# Side-chain changes in a minibinder against ClpS

The target was the ATP-dependent Clp protease adapter protein ClpS from Rhodobacterales, possibly a single domain of it. Bacterial ClpS delivers proteins to the ClpAP protease for degradation.

Target sequence: MALPLGNTRSMLSNVTLMADRKDNDDNDVGVALDVKPKTKRPPLYKVMILNDDFTPMEFVVMVLERFFGMSHAQSFELMLTVHKKGLAVVGVYSHEIAETKVAQVMDFAQRHQHPLQCTMEKE

Starting binder, 91 residues: SEVEELKERMERTVRKLVNALKELKDPEKIKRLLANGFARLYRLARELPPEDREEMRKIIREIFDKYFSELSKEVPIDKEEVEREIERLLR

The site combined a strand surface, including the target's Met48, Leu87, Thr119 and Glu121, with loops carrying Asp52, Asp53, Phe54, Pro115 and Gln117. The binder's first helix lay along Asp52, Asp53 and Phe54 and reached toward His83 and Leu87. Its following loop met Met48 and Glu121, and its second helix ran past Thr119, Gln117 and Pro115 back to Phe54.

All structures and outcomes here were computed by a structure prediction model, and none was tested experimentally. Each candidate was made from the incumbent, the best design up to that point, and compared with it. Every change was in the binder; residues mentioned with numbers above 44 belong to the target.

## Gly37Glu

Gly37Glu, in the second helix, was predicted to be harmful. The glycine had only grazed the target's Gln117, and the glutamate did no more. A new charge without a partner may have been a burden near an already acidic site, but the contacts gave no clear explanation. The starting design remained the incumbent.

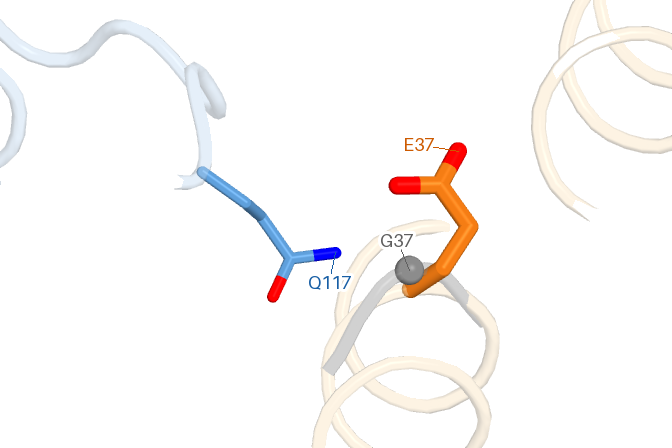
Gly37Glu beside the target's Gln117, with the old side chain in gray, the new one in orange and target residues in blue. These views use one predicted model apiece and draw its polar contacts as dashes; some don't hold up in repeat predictions, and the text doesn't count them.

## Lys25Arg/Leu33Tyr

The pair Lys25Arg/Leu33Tyr was predicted to be very harmful and was dropped. In the incumbent, the loop residue Lys25 lay against the target's Glu121 and hydrogen-bonded to it through its own backbone. Leu33, in the second helix, rested on Gln117 and Thr119 and made a backbone hydrogen bond to Gln117. The candidate could not be placed reliably on the target. A tyrosine ring may have been too large for the leucine's space, although neither change was isolated.

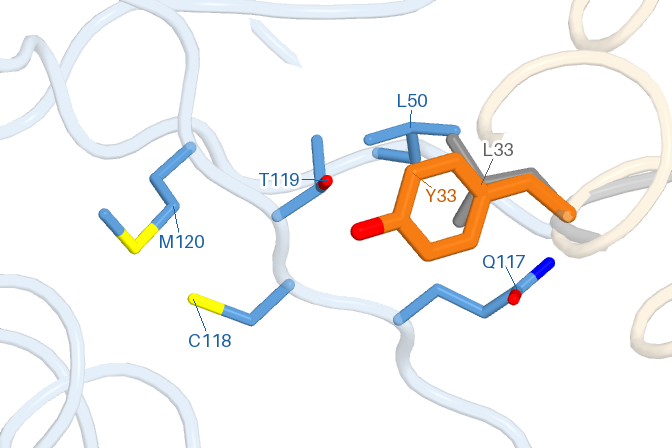
Leu33Tyr, with the variant laid onto the earlier design's pose, near the target's Leu50, Gln117 and Thr119.

## Asp26Tyr

Asp26Tyr was predicted to be harmless, leaving the design about level. This loop position went from brushing the target's Glu121 to lying against it. Replacing an acid beside another acid with a ring might seem attractive, yet the added contact brought no evident gain, and Asp26 stayed.

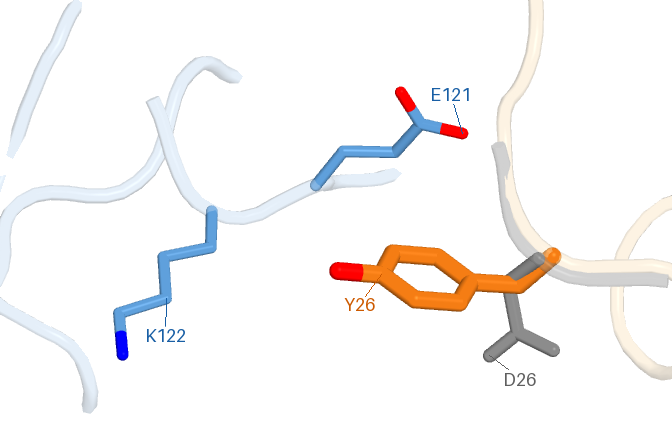
Asp26Tyr near the target's Glu121 and Lys122.

## Lys25His/Leu33Asn

For Lys25His/Leu33Asn, the prediction was strongly harmful. No dependable binding pose emerged to replace the contacts of Lys25 with the target's Glu121 and of Leu33 with Gln117 and Thr119. Histidine lacks lysine's long aliphatic stem, and asparagine is roughly leucine-shaped but polar, so either could have covered the strand surface less well. Neither was kept.

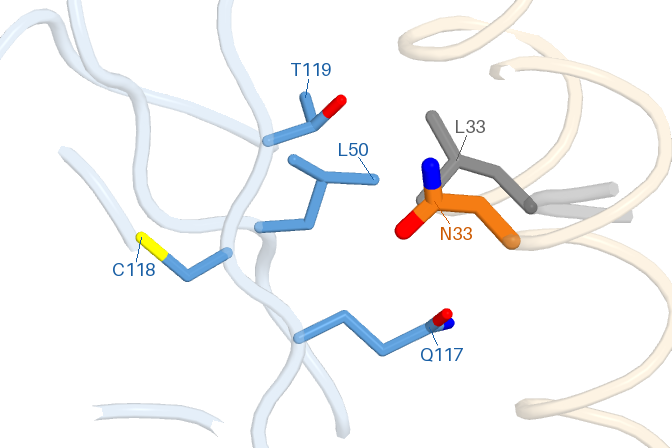
Leu33Asn with the target's Leu50, Gln117 and Thr119.

## Thr13Tyr/Gly37Leu

Together, Thr13Tyr/Gly37Leu were predicted to be severely harmful. Thr13, in the first helix, had nestled against the target's Asp52, Asp53 and Phe54 and hydrogen-bonded to the Asp53 backbone, while Gly37 sat at the edge of Gln117. With both enlarged, the model could not settle on a pose. Crowding against the target's loops was a plausible cause, from either position or both. The incumbent stood.

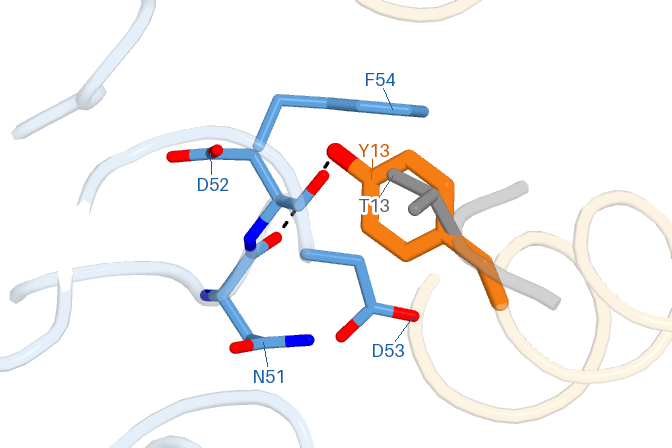
Thr13Tyr beside the target's loop from Asn51 to Phe54.

## Lys29Leu

Lys29Leu, early in the second helix, was predicted to be helpful. The lysine had made only glancing contact with the target's Thr119 and Met120, whereas the leucine settled against Glu121. Even a charged residue has a hydrocarbon stem, and leucine probably covered that of Glu121 better than the flexible lysine had.

The gain came despite losses elsewhere: the binder's Leu6 left Phe54, Thr13 lost its bond to the Asp53 backbone, and Leu33 lost its backbone bond to Gln117. This candidate became the incumbent.

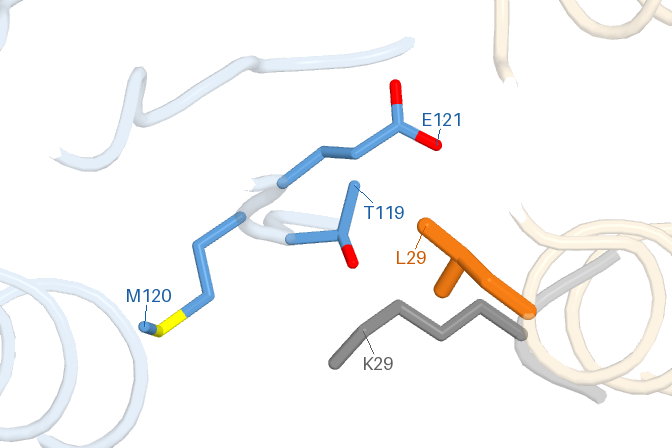
Lys29Leu next to the target's Thr119, Met120 and Glu121.

## Leu24Phe/Leu44Met

The combination Leu24Phe/Leu44Met was predicted to be harmless, with no real improvement. In the binder's loop, Leu24 had touched the target's Met48 and Glu121, and phenylalanine extended this to Leu50, Leu87 and Thr119. In the second helix, Met44 lay against Phe54 as the leucine had. Both positions appeared to accept another hydrophobic side chain, but the pair was not carried forward.

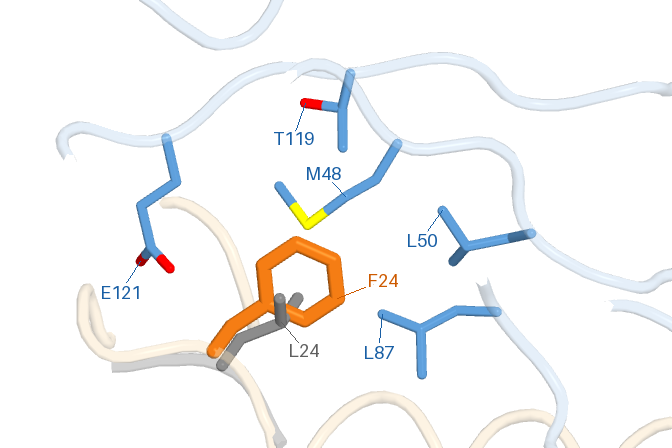
Leu24Phe, with the old binder laid onto the new pose, among the target's Met48, Leu50, Leu87, Thr119 and Glu121.

## Leu24Phe

Alone, Leu24Phe was predicted to be harmless and about equal to the incumbent. The ring kept the target's Met48 and Glu121 and added Leu87 and Thr119, while the binder's Arg40 gained a hydrogen bond to the Pro115 backbone. Leucine evidently filled this patch well enough, and it was retained. The similar results with and without Leu44Met suggested that the methionine was close to neutral too.

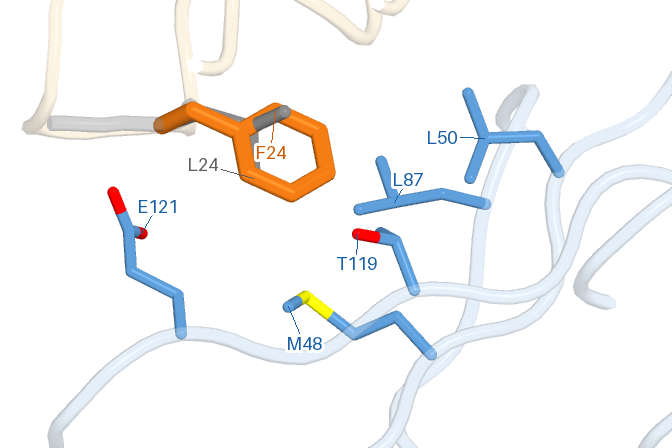
Leu24Phe facing the target's Met48, Leu50, Leu87, Thr119 and Glu121.

## Leu33Ile/Leu44Met

Leu33Ile/Leu44Met was predicted to be harmful and was set aside. Ile33 kept the contact with the target's Thr119 and restored the backbone bond to Gln117, and Met44 stayed on Phe54, so the contacts did not account for the decline. Since Met44 had seemed neutral earlier, isoleucine was the likelier cause. It branches next to the backbone and generally suits a helix less well than leucine.

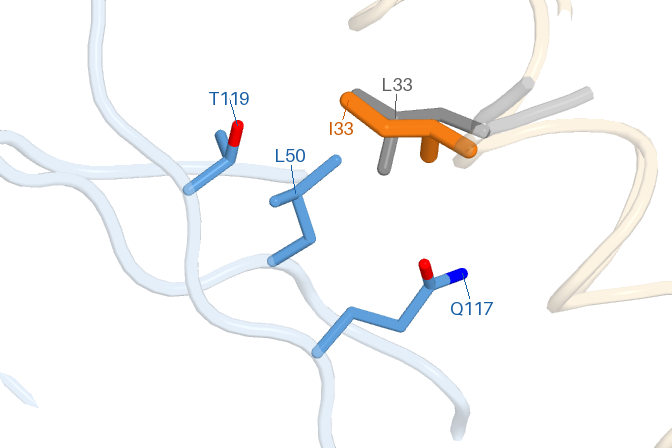
Leu33Ile near the target's Leu50, Gln117 and Thr119.

## Arg9Leu/Leu21Val

In the first helix, Arg9Leu/Leu21Val was predicted to be harmless, with little net effect. Leu9 still touched the target's Phe54 but could not make the arginine's hydrogen bond to the Asp53 backbone. Val21 gave up a faint contact with Leu50. Meanwhile the binder's Leu33 reached Leu50 and Arg40 bonded to the Pro115 backbone, which may have offset those losses. The incumbent was unchanged.

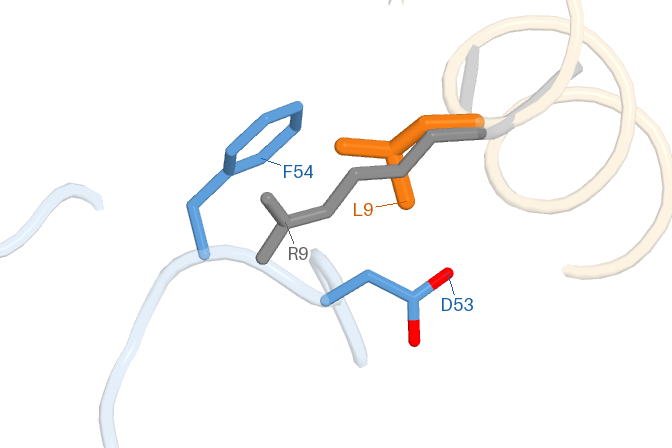
Arg9Leu beside the target's Asp53 and Phe54.

## Gly37Asn/Arg40His

The paired changes Gly37Asn/Arg40His were predicted to be very helpful. Asn37, like the glycine, only skimmed the target's Gln117. Arg40 had rested on Pro115, while His40 lay against both Pro115 and Phe54. A compact, flat ring plausibly suited the space between a proline and an aromatic side chain, and replacing glycine may have steadied the second helix. Neither change was tested alone, so the credit belonged to the pair. Both entered the new incumbent.

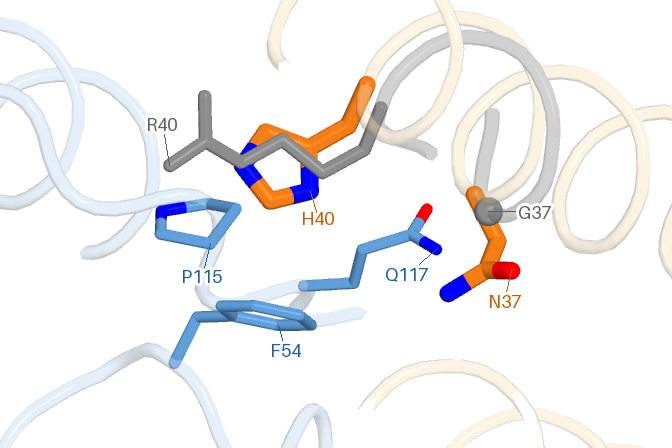
Arg40His and Gly37Asn with the target's Phe54, Pro115 and Gln117.

## Leu41Phe

Leu41Phe was predicted to be helpful and was carried forward. The phenylalanine, in the second helix, actually made less contact with the target's Phe54 than the leucine had. The first helix's contacts shifted, however: Met10 gained Phe54, Arg12 formed a salt bridge with Asp53, and Thr13 exchanged a hydrogen bond to Asp53 for one to that residue's backbone. Lys16 lost its salt bridge to Asp53, and in the loop Leu24 left Leu87.

The benefit was therefore probably indirect, perhaps because the larger ring adjusted how the binder's helices sat around Phe54.

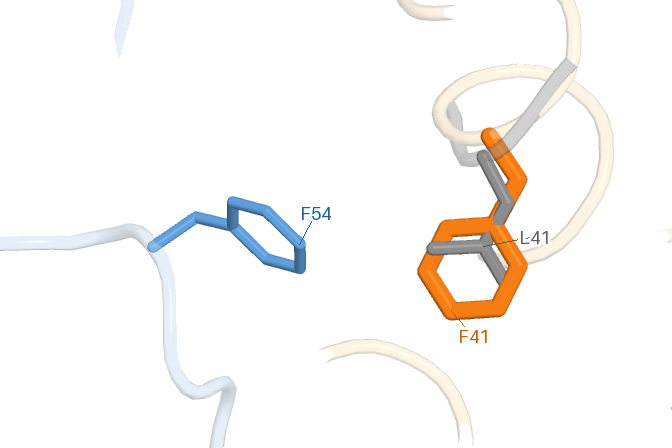
Leu41Phe near the target's Phe54.

## Lys25Arg/Leu33Gln

Lys25Arg/Leu33Gln was predicted to be highly harmful. Arg25 preserved the contacts with the target's Glu121 and added a hydrogen bond to the Lys122 backbone, but it brought positive charge close to Lys46. Gln33 touched only Leu50, having lost the leucine's contacts with Gln117 and Thr119 and its backbone bond. The binder's Met10 also left Phe54. Charge repulsion and poorer coverage of the strand could both have contributed, and the pair was discarded.

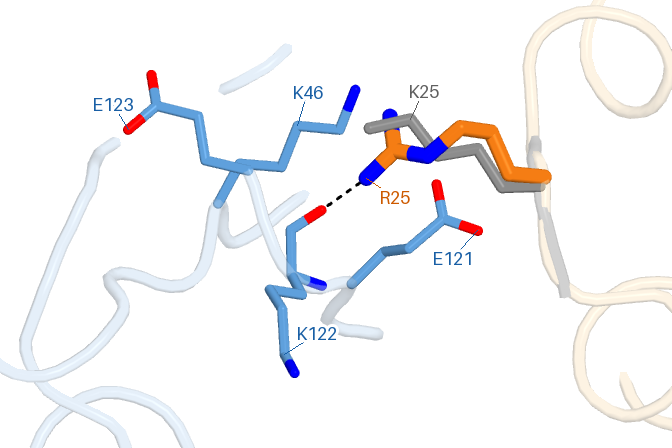
Lys25Arg among the target's Lys46, Glu121, Lys122 and Glu123.

## Arg9Tyr/His40Ile

With Arg9Tyr/His40Ile, the predicted effect was very harmful. In the incumbent, Arg9 bonded to the target's Asp53 backbone and touched Phe54, while His40 spanned Phe54 and Pro115. The candidate's position on the target was too uncertain to assign contacts. Leu9 had earlier been tolerated without that hydrogen bond, so tyrosine's bulk or the loss of the histidine ring seemed more likely explanations. Neither change was adopted.

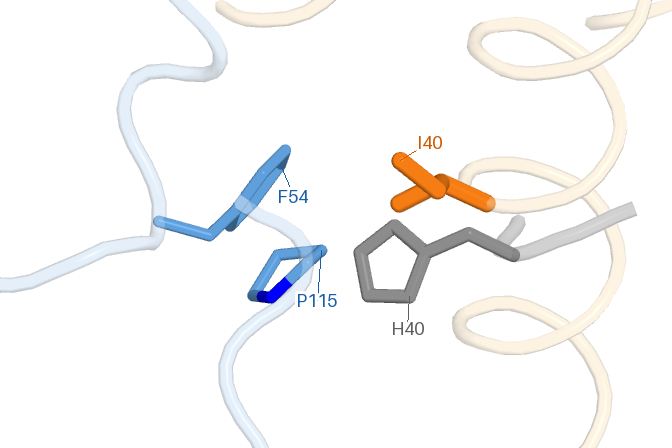
His40Ile beside the target's Phe54 and Pro115.

## Leu29Glu/Leu44Met

Leu29Glu/Leu44Met was predicted to be harmful. Leu29 had covered the target's Thr119 and Glu121; the glutamate stayed on Thr119 and hydrogen-bonded to it, but no longer touched Glu121. Met44 again held Phe54. Elsewhere Leu6 left Phe54, while Thr13 and Lys16 regained polar contacts with Asp53.

Given the earlier tolerance of Met44, the likelier cost was placing an acid near Glu121 where a hydrophobic side chain had been. The incumbent kept both leucines.

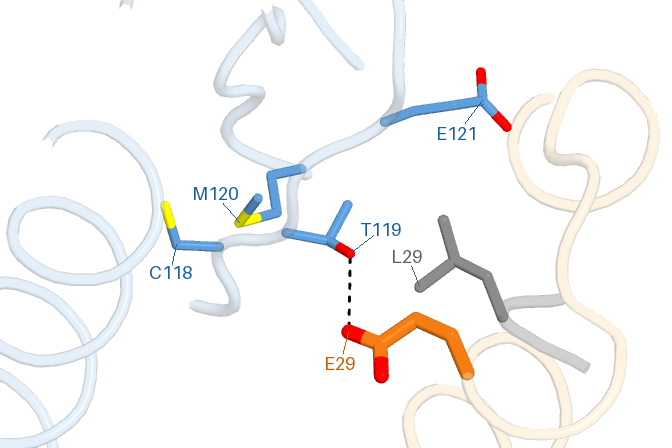
Leu29Glu along the target's Thr119, Met120 and Glu121.

## Thr13Arg

On its own, Thr13Arg was predicted to be strongly harmful. The threonine had touched the target's Asp52 and bonded to the Asp53 backbone. The arginine bonded to the Asn51 backbone instead and lay against Asp52 and Phe54, forming no salt bridge with either aspartate. The binder's Lys16 regained its salt bridge to Asp53, but Arg12 lost its own and Met10 left Phe54. As with the candidate containing Tyr13, the result suggested too little room for a large side chain, even one of complementary charge. Thr13 was retained.

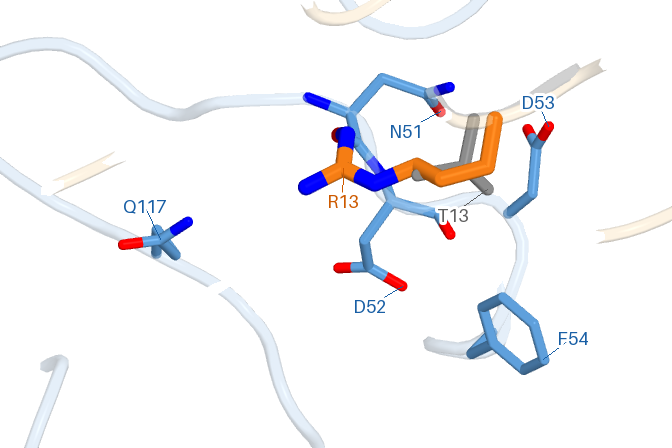
Thr13Arg with the target's Asn51, Asp52, Asp53, Phe54 and Gln117.

## Leu6Ile

Leu6Ile, near the start of the first helix, was predicted to be harmless, with essentially no change in standing. The leucine's contact with the target's Phe54 faded to a light touch, suggesting that this outer contact mattered little. The change was not kept.

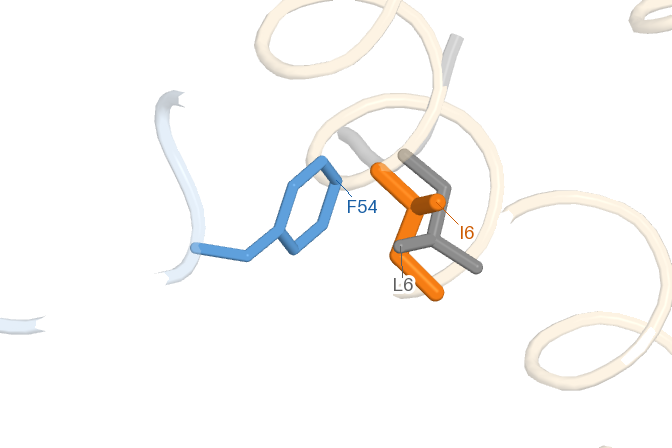
Leu6Ile near the target's Phe54.

## Leu29Val/His40Gln

The changes Leu29Val/His40Gln were predicted to be severely harmful. The shorter Val29 kept the target's Thr119 but lost Glu121, and Gln40 kept Pro115 but lost Phe54. The binder's Met10 also came off Phe54. Added hydrogen bonds from Thr13 and a salt bridge from Lys16, all to Asp53, did not compensate. Reduced packing at both ends of the site was a reasonable explanation, though the two changes could not be weighed separately. The incumbent stayed.

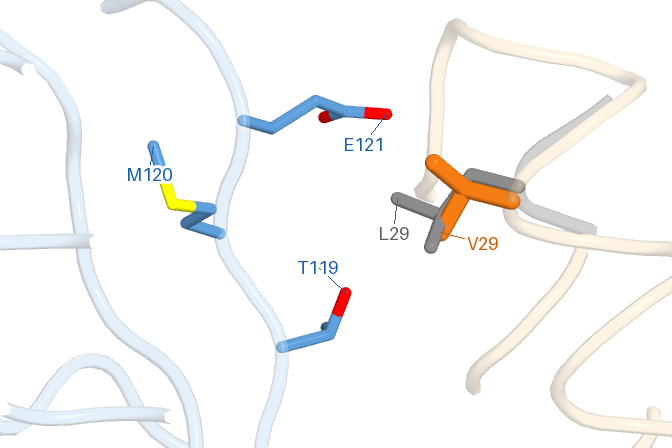
Leu29Val beside the target's Thr119, Met120 and Glu121.

## What the predictions favored

The best design carried Lys29Leu/Gly37Asn/Arg40His/Leu41Phe. It was predicted to be far better than the starting binder, and its interface was modelled with confidence.

Final binder sequence: SEVEELKERMERTVRKLVNALKELKDPELIKRLLANNFAHFYRLARELPPEDREEMRKIIREIFDKYFSELSKEVPIDKEEVEREIERLLR

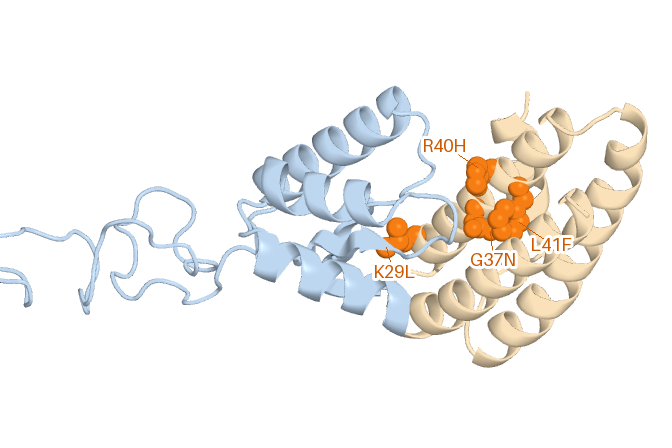
The whole final complex, with the target in pale blue, the binder in pale orange and the side chains that differ from the start as orange spheres.

On the target's strand surface, the predictions favored hydrophobic cover: binder Leu24 against Met48 and Glu121, Leu29 across Thr119 and Glu121, and Leu33 against Leu50, Gln117 and Thr119. Position 24 also accepted phenylalanine, while every candidate that replaced Leu29 or Leu33 fared worse, always with a second change present. Hydrogen bonds ran from the backbones of Lys25 and Asp26 to Glu121, and from the Leu33 backbone and Asn36 to Gln117.

Around the target's Phe54, the favored arrangement was a collar of binder Leu6, Arg9, Met10, His40 and Leu44, with Phe41 just beyond it. Positions 6, 9 and 44 tolerated some aliphatic substitutes. His40, which also reached Pro115, was favored in company with Asn37. At the acidic loop, the predictions preferred a small Thr13 bonded to the Asp53 backbone, with Arg12 supplying the salt bridge.

The predictions argued against a large side chain at binder position 13, an acid at 37 and probably at 29, and, less certainly, replacing Lys25, Leu33 or His40. They gave little reward for extra hydrogen bonds or salt bridges that came at the expense of packing against the target's Phe54 and Glu121.